Q: What is the starting design, and how does it sit?

A: It is an antibody Fv against small ribosomal subunit protein bS16 from Chloroflexota.

Target: MIKLRLRRTGSKKRPSYRIVVAPSTAPRDGRFLEIVGYYNPLNDPPTVSVKEARLFHWLSVGGQMTDSLKRILKYHGTIERYNLFKSGELTKEDLDVDTDKEGKVAESTETEVSEVEAPEIEMPEVELPTSG

Starting heavy (HC) and light (LC) chains: VH: EVQLVESGGGLVQPGGSLRLSCAASGFDLDDVTMHWVRQAPGKGLEWVARIGYAGRNIRYADSVKGRFTISADTSKNTAYLQMNSLRAEDTAVYYCAKDDILFPYDGMDVWGQGTLVTVSS VL: DIQMTQSPSSLSASVGDRVTITCRASQDISKNKVQDLAWYQQKPGKAPKLLIYWATDLQSGVPSRFSGSGSGTDFTLTISSLQPEDFATYYCQQYYSPYPTFGQGTKVEIK

Structure prediction before any mutation:
Amino acid sequence: MIKLRLRRTGSKKRPSYRIVVAPSTAPRDGRFLEIVGYYNPLNDPPTVSVKEARLFHWLSVGGQMTDSLKRILKYHGTIERYNLFKSGELTKEDLDVDTDKEGKVAESTETEVSEVEAPEIEMPEVELPTSG
Amino acid sequence: EVQLVESGGGLVQPGGSLRLSCAASGFDLDDVTMHWVRQAPGKGLEWVARIGYAGRNIRYADSVKGRFTISADTSKNTAYLQMNSLRAEDTAVYYCAKDDILFPYDGMDVWGQGTLVTVSS
Amino acid sequence: DIQMTQSPSSLSASVGDRVTITCRASQDISKNKVQDLAWYQQKPGKAPKLLIYWATDLQSGVPSRFSGSGSGTDFTLTISSLQPEDFATYYCQQYYSPYPTFGQGTKVEIK
Repeated sequence: MIKLRLRRTGSKKRPSYRIVVAPSTAPRDGRFLEIVGYYNPLNDPPTVSVKEARLFHWLSVGGQMTDSLKRILKYHGTIERYNLFKSGELTKEDLDVDTDKEGKVAESTETEVSEVEAPEIEMPEVELPTSG
Repeated sequence: EVQLVESGGGLVQPGGSLRLSCAASGFDLDDVTMHWVRQAPGKGLEWVARIGYAGRNIRYADSVKGRFTISADTSKNTAYLQMNSLRAEDTAVYYCAKDDILFPYDGMDVWGQGTLVTVSS
Repeated sequence: DIQMTQSPSSLSASVGDRVTITCRASQDISKNKVQDLAWYQQKPGKAPKLLIYWATDLQSGVPSRFSGSGSGTDFTLTISSLQPEDFATYYCQQYYSPYPTFGQGTKVEIK
């Protein structure tokens, strides 16, 4: 069973979250299969960035979102876009369009995020700072 | 379980100062946005200030800006409201309340029981 | 500032009555079809208690006789069958802006 969930990254003073795909048997701070987005709660308002094609693929093959992720994605409009994609009202060409991101509080220092399609395992074992 | 407890209220003269404390238990203060909300006797609720994670995203109501300072000490799991240049219209019960860092859009889900501040000669 | 106006200011009702309280925002408070509106219940001498968020979603532990509706600027809290413990003051609140504001309150009294 595949889960989609938030994985905390960043420092204690600058928390951020990756939206990750992981086996349901994996520890919450353990390995994950793919990063499909990020969530930054420190922005005002908080911002979400998703790789829609990858996220919608995993949802379509039975991936399950945690309640926390579901609520964040609902508020930011991603769940509605997934429903439109399932119905055929959005097509694959409509996904991940650069100007499609809503939360463009333009001058945010959160800046241009270069979303490179390179899901190769770049830093699989970086996580698990001794919490604390 | 999850609790917020305010303290530090009392009687103070106009122009005086007072510091309120909001002690959190059952959760980590680093995981929430903290708010102060006040209620004058017989009146409705008035939002006062908020502080986000790591002291970010601090906001004040216009009625208190420049006089009140919200802060947090994560080592004590406690938020504070420093109130200076107090006026009679600041007389109220002061509540602290939280919302979740992950869900700052779903209202204030936990409140303390409040602490009374009376500003009177 | 987004002003929130509740109606009525007070009402009298009997146990078992259906009660409706309205809240109007001075501007549209929706984002992606989600409404940034909460409802709170406050009993005398007690802190407010969150009942409803996103205008329609019940907070955990809130009885199903409470429901919310509305969108944009006009919102309604409904109590389908008033119970003795529901006699309280109710507040709406917007959190669309970084400066939350509350309605002035609606007092529900026993008839």

Numbering is sequential along each chain, and residues without HC or LC are the target's. All structures and outcomes here are model predictions, with no assay behind them. CDR-H2 meets the loop around Asp44, CDR-H3 reaches from Tyr39 to helical Arg71, and the light chain gathers around Tyr75. Each step modifies the reference, the best design so far.

Q: In CDR-H3, HC Phe103 rests against Ser68, Arg71 and Ile72. True or false: HC F103H binds about as well as the start?

A: False; it is predicted to bind better and becomes the reference. Histidine keeps touching Ser68 and Arg71 and hydrogen-bonds to Ser68, suggesting that a polar ring suits this partly polar patch.

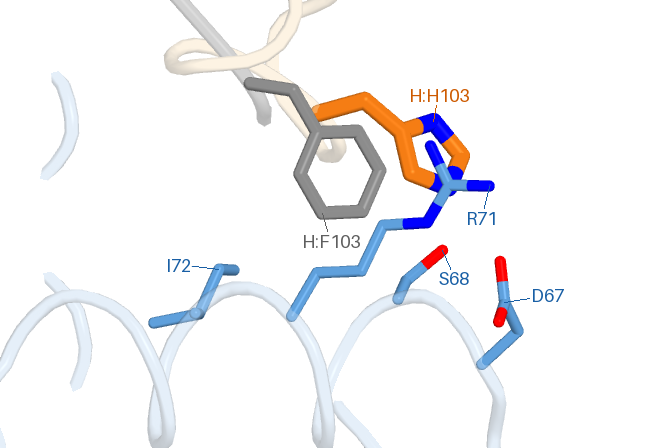
HC F103H near Ser68, Arg71 and Ile72, with the old side chain gray, the new one orange and target residues blue. Dashes in these pictures mark polar contacts in a single prediction; a bond that most other predictions lack is treated as absent in the text.

Q: HC Gly55 in CDR-H2 has no steady contact, while HC Asp106 in CDR-H3 salt-bridges Arg71. Does HC G55S + D106E attach better?

A: Yes, in the prediction, and both mutations carry forward. Glutamate keeps the bridge, serine makes no lasting contact, and HC His103 gains a hydrogen bond to Arg71. The longer acid may fit better, but neither mutation is isolated.

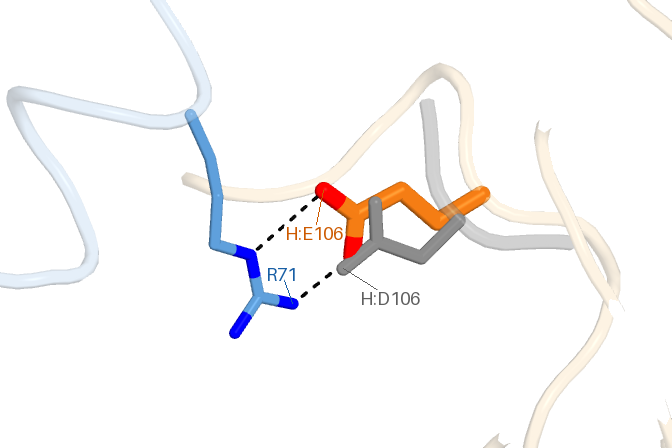
HC D106E beside Arg71.

Q: HC Met108 in CDR-H3 makes no steady target contact. Does HC M108F improve or worsen binding?

A: Neither; it looks neutral in the model, so the reference stays. The pose shifts, but phenylalanine also stays off the target.

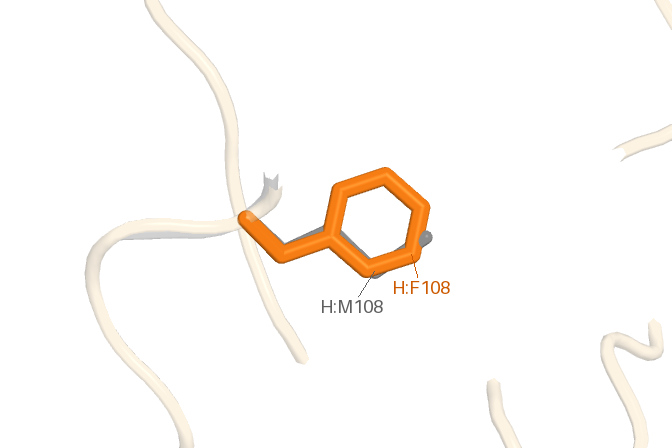
HC M108F, with the old binder laid onto the new pose and no target residue close enough to draw.

Q: HC Asn57 in CDR-H2 hydrogen-bonds to the Leu42 backbone and touches Asp44. True or false: HC N57I and the reference bind about equally?

A: False; predicted binding is far worse, and the mutation is dropped. Isoleucine still touches Asp44 in a shifted pose, but cannot make the hydrogen bond, which probably matters beside this acidic loop.

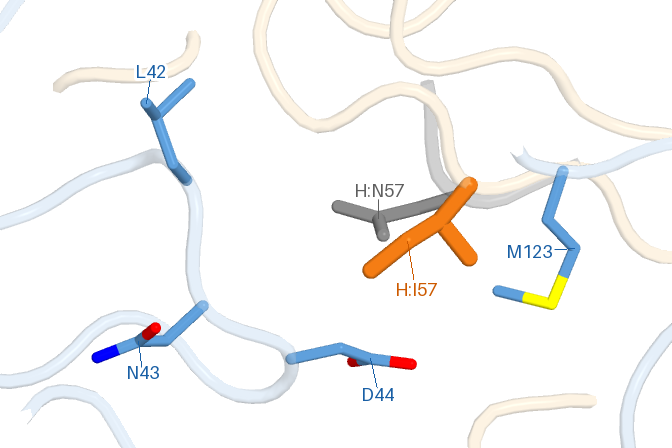
HC N57I near Leu42, Asn43 and Asp44, with the old binder laid onto the new pose.

Q: HC Leu102 in CDR-H3 nestles against Leu6, Tyr17, Tyr39 and Ser68. Is attachment better after HC L102A?

A: No, it is predicted to be far weaker, so leucine stays. Alanine only grazes Ser68 and Arg71, and seems too short to cover the hydrophobic patch on the strands.

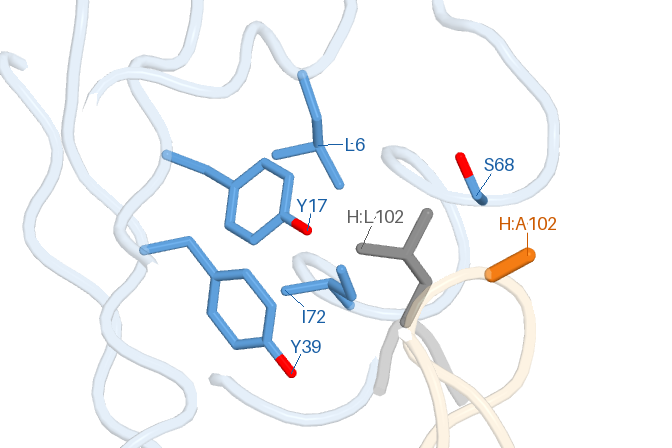
HC L102A among Leu6, Tyr17, Tyr39 and Ser68.

Q: HC Asp30 in CDR-H1 touches Lys12, and HC Gly52 in CDR-H2 has no steady partner. Does HC D30N + G52K help or hurt?

A: It improves predicted binding and becomes the reference. The pose shifts, asparagine meets Lys13, and lysine lies against Leu42 while hydrogen-bonding to the backbone of Pro41 and Asn43. Those bonds plausibly help, though the pair shares the credit.

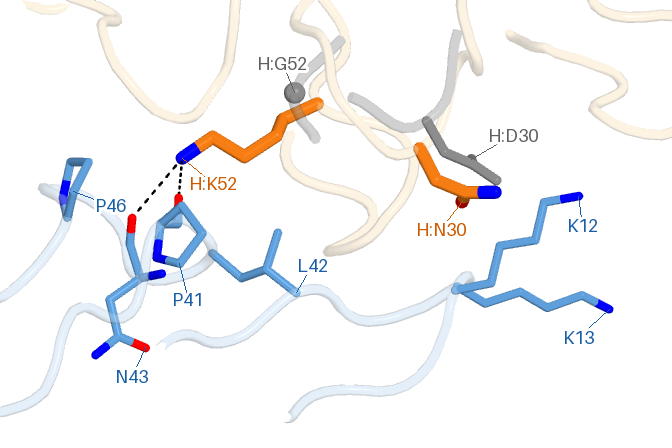
HC D30N + G52K with Lys12, Lys13, Pro41, Leu42 and Asn43.

Q: LC Tyr99 in CDR-L3 has no lasting target contact. True or false: LC Y99T binds about like the reference?

A: True, by the prediction, and the reference is unchanged. Although the pose moves, threonine finds no partner either.

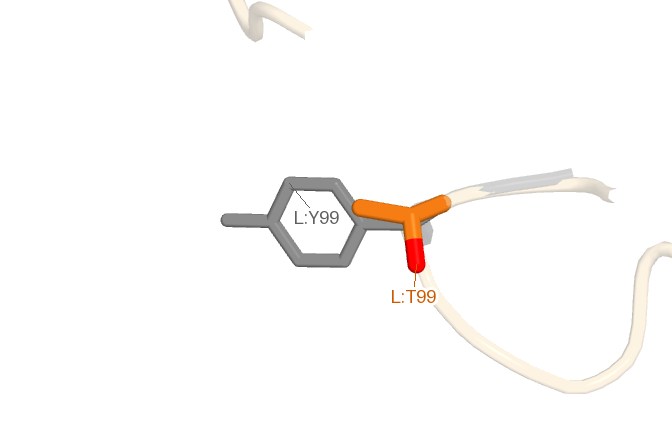
LC Y99T, with the old binder laid onto the new pose and no target residue within drawing range.

Q: HC Asn57 now touches and hydrogen-bonds to Asp44. Does HC N57Y attach better?

A: No, it is modelled to attach less well and is set aside. Tyrosine leans on Asn43 and Asp44 without the hydrogen bond, and the shifted pose loses the HC Leu102 backbone bond to Tyr39. A small polar side chain apparently fits better.

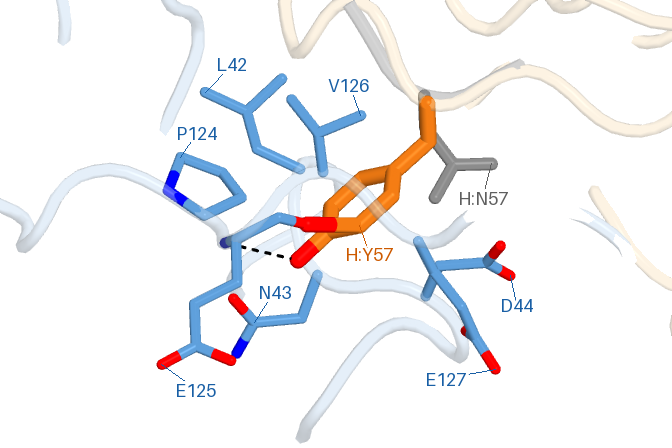
HC N57Y near Leu42, Asn43 and Asp44, with the old binder laid onto the new pose.

Q: HC N57Y + LC S30T replaces that same Asp44 partner and a CDR-L1 serine with no steady contact. Does binding improve or worsen?

A: Predicted binding worsens greatly, and neither is kept. The pose shifts, tyrosine again touches Asp44 without bonding, and threonine contacts nothing steadily. The contacts don't explain the larger drop.

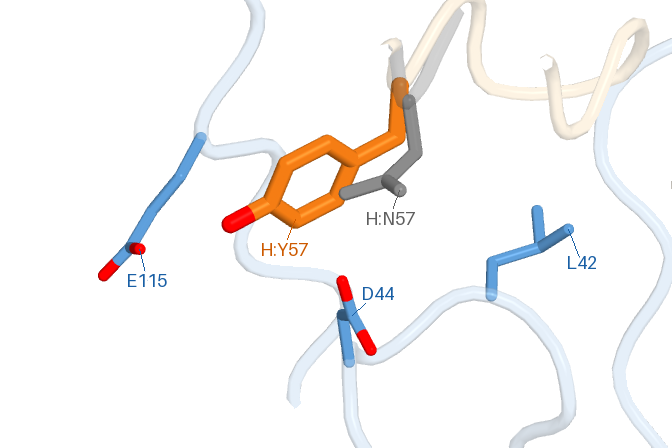
HC N57Y near Leu42 and Asp44, with the old binder laid onto the new pose.

Q: HC Tyr105 in CDR-H3 lies against Tyr75. True or false: HC Y105S and the reference bind about equally?

A: False; it is expected to bind worse, so tyrosine remains. Serine still touches Tyr75 but presumably covers less of the ring, and HC Glu106 loses its packing against Arg71.

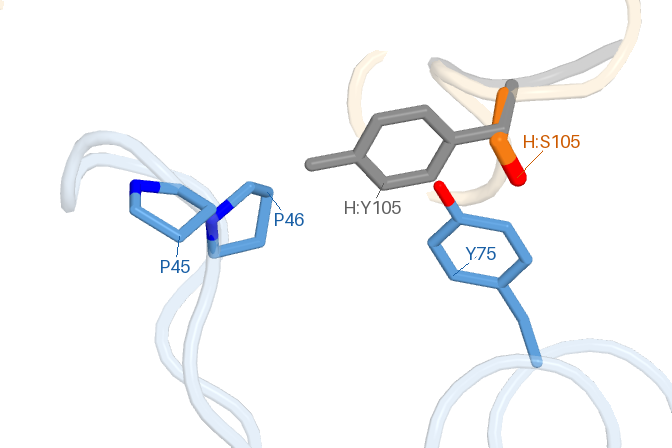
HC Y105S near Pro45, Pro46 and Tyr75.

Q: HC D99A + Y105A changes that Tyr75 partner and a CDR-H3 aspartate with no steady contact. Is attachment better?

A: No, the computed binding is far worse, and the reference stands. Neither alanine holds the target, the pose shifts, and HC His103 leaves Ser68. Losing the ring probably hurts, but the aspartate may also support the loop's shape.

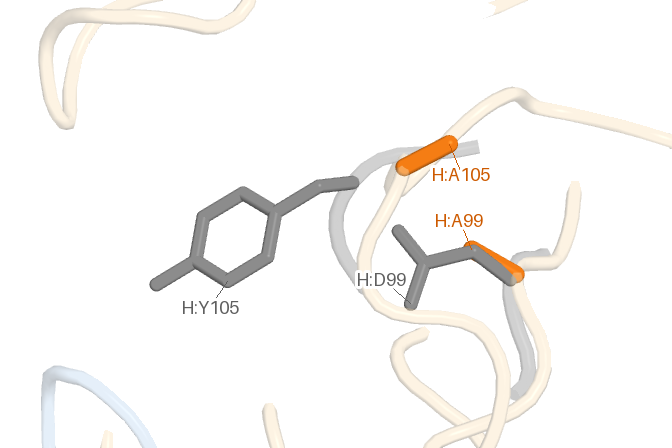
HC D99A + Y105A, with the old binder laid onto the new pose and no target residue near enough to show.

Q: LC Lys31 in CDR-L1 touches Tyr75. Does LC K31F improve or worsen binding?

A: Neither, according to the model, so it is not adopted. In a shifted pose, phenylalanine keeps Tyr75 and adds Gly103 and Lys104. Losses elsewhere, including the HC Ile101 backbone bond to Tyr39, may offset the gains.

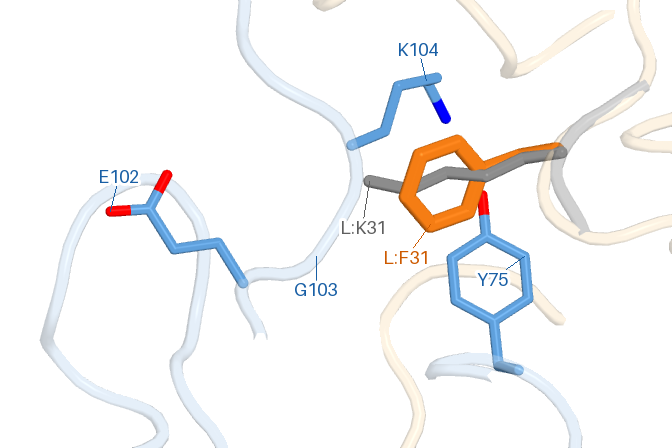
LC K31F with Tyr75, Gly103 and Lys104, the old binder laid onto the new pose.

Q: HC His103 hydrogen-bonds to Ser68 and Arg71 and touches Ile72, while HC Glu106 packs against and salt-bridges Arg71. True or false: HC H103D + E106D binds about like the reference?

A: False; it is predicted to bind far worse and is discarded. Both aspartates bridge to Arg71, but the pose shifts and the histidine's packing and hydrogen bonds vanish. Extra charge seems a poor substitute, though the two effects aren't separated.

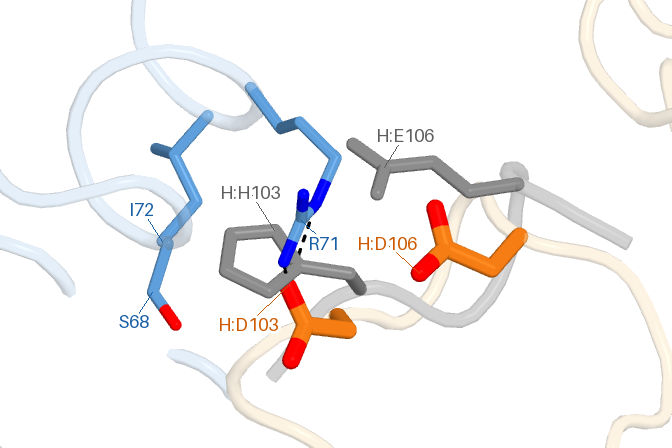
HC H103D + E106D near Ser68, Arg71 and Ile72.

Q: HC Ser55 touches Leu42, and HC Pro104 in CDR-H3 brushes Tyr39 and Pro46. Does HC S55P + P104R attach better?

A: No, predicted attachment is much poorer, and both are dropped. The new proline loses Leu42, arginine meets Pro46, and the shifted pose gives up backbone bonds to Arg14 and Tyr39. Adding or removing proline could reshape either loop.

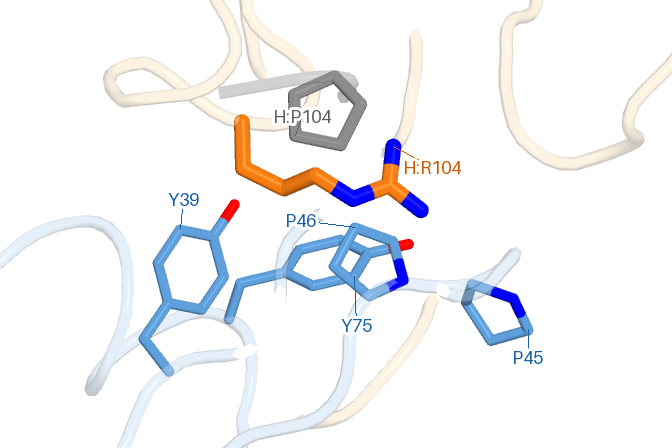
HC P104R near Tyr39, Pro45, Pro46 and Tyr75.

Q: Which design is best overall?

A: The one carrying HC D30N + G52K + G55S + F103H + D106E, predicted to bind far better than the start, with a confidently modelled interface.

Final sequences: VH: EVQLVESGGGLVQPGGSLRLSCAASGFDLNDVTMHWVRQAPGKGLEWVARIKYASRNIRYADSVKGRFTISADTSKNTAYLQMNSLRAEDTAVYYCAKDDILHPYEGMDVWGQGTLVTVSS VL: DIQMTQSPSSLSASVGDRVTITCRASQDISKNKVQDLAWYQQKPGKAPKLLIYWATDLQSGVPSRFSGSGSGTDFTLTISSLQPEDFATYYCQQYYSPYPTFGQGTKVEIK

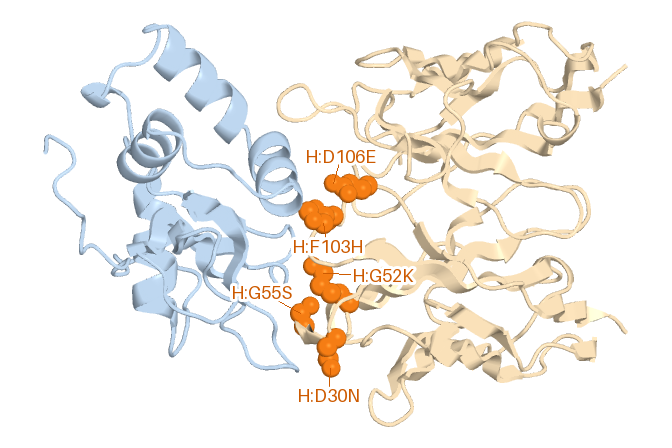
The final complex, with the target pale blue, the binder pale orange and side chains that differ from the start as orange spheres.

Q: What does this target want from a binder?

A: The predictions favor hydrophobic bulk at HC 102 against Tyr17 and Tyr39, a polar ring at HC 103 beside Ser68, and an aromatic at HC 105 against Tyr75. At the Asp44 loop they favor a small hydrogen-bonding asparagine at HC 57. Lysine at HC 52, reaching that loop's backbone, and glutamate at HC 106, bridging to Arg71, are favored as parts of paired changes.

HC Arg50 and HC Arg59 also pair with Asp44, and LC Asn32, LC Asp36 and LC Trp54 surround Tyr75, though none is varied here. The predictions argue against shrinking HC 102 or HC 105, putting isoleucine or tyrosine at HC 57, crowding Arg71 with two aspartates, or making the two proline changes together.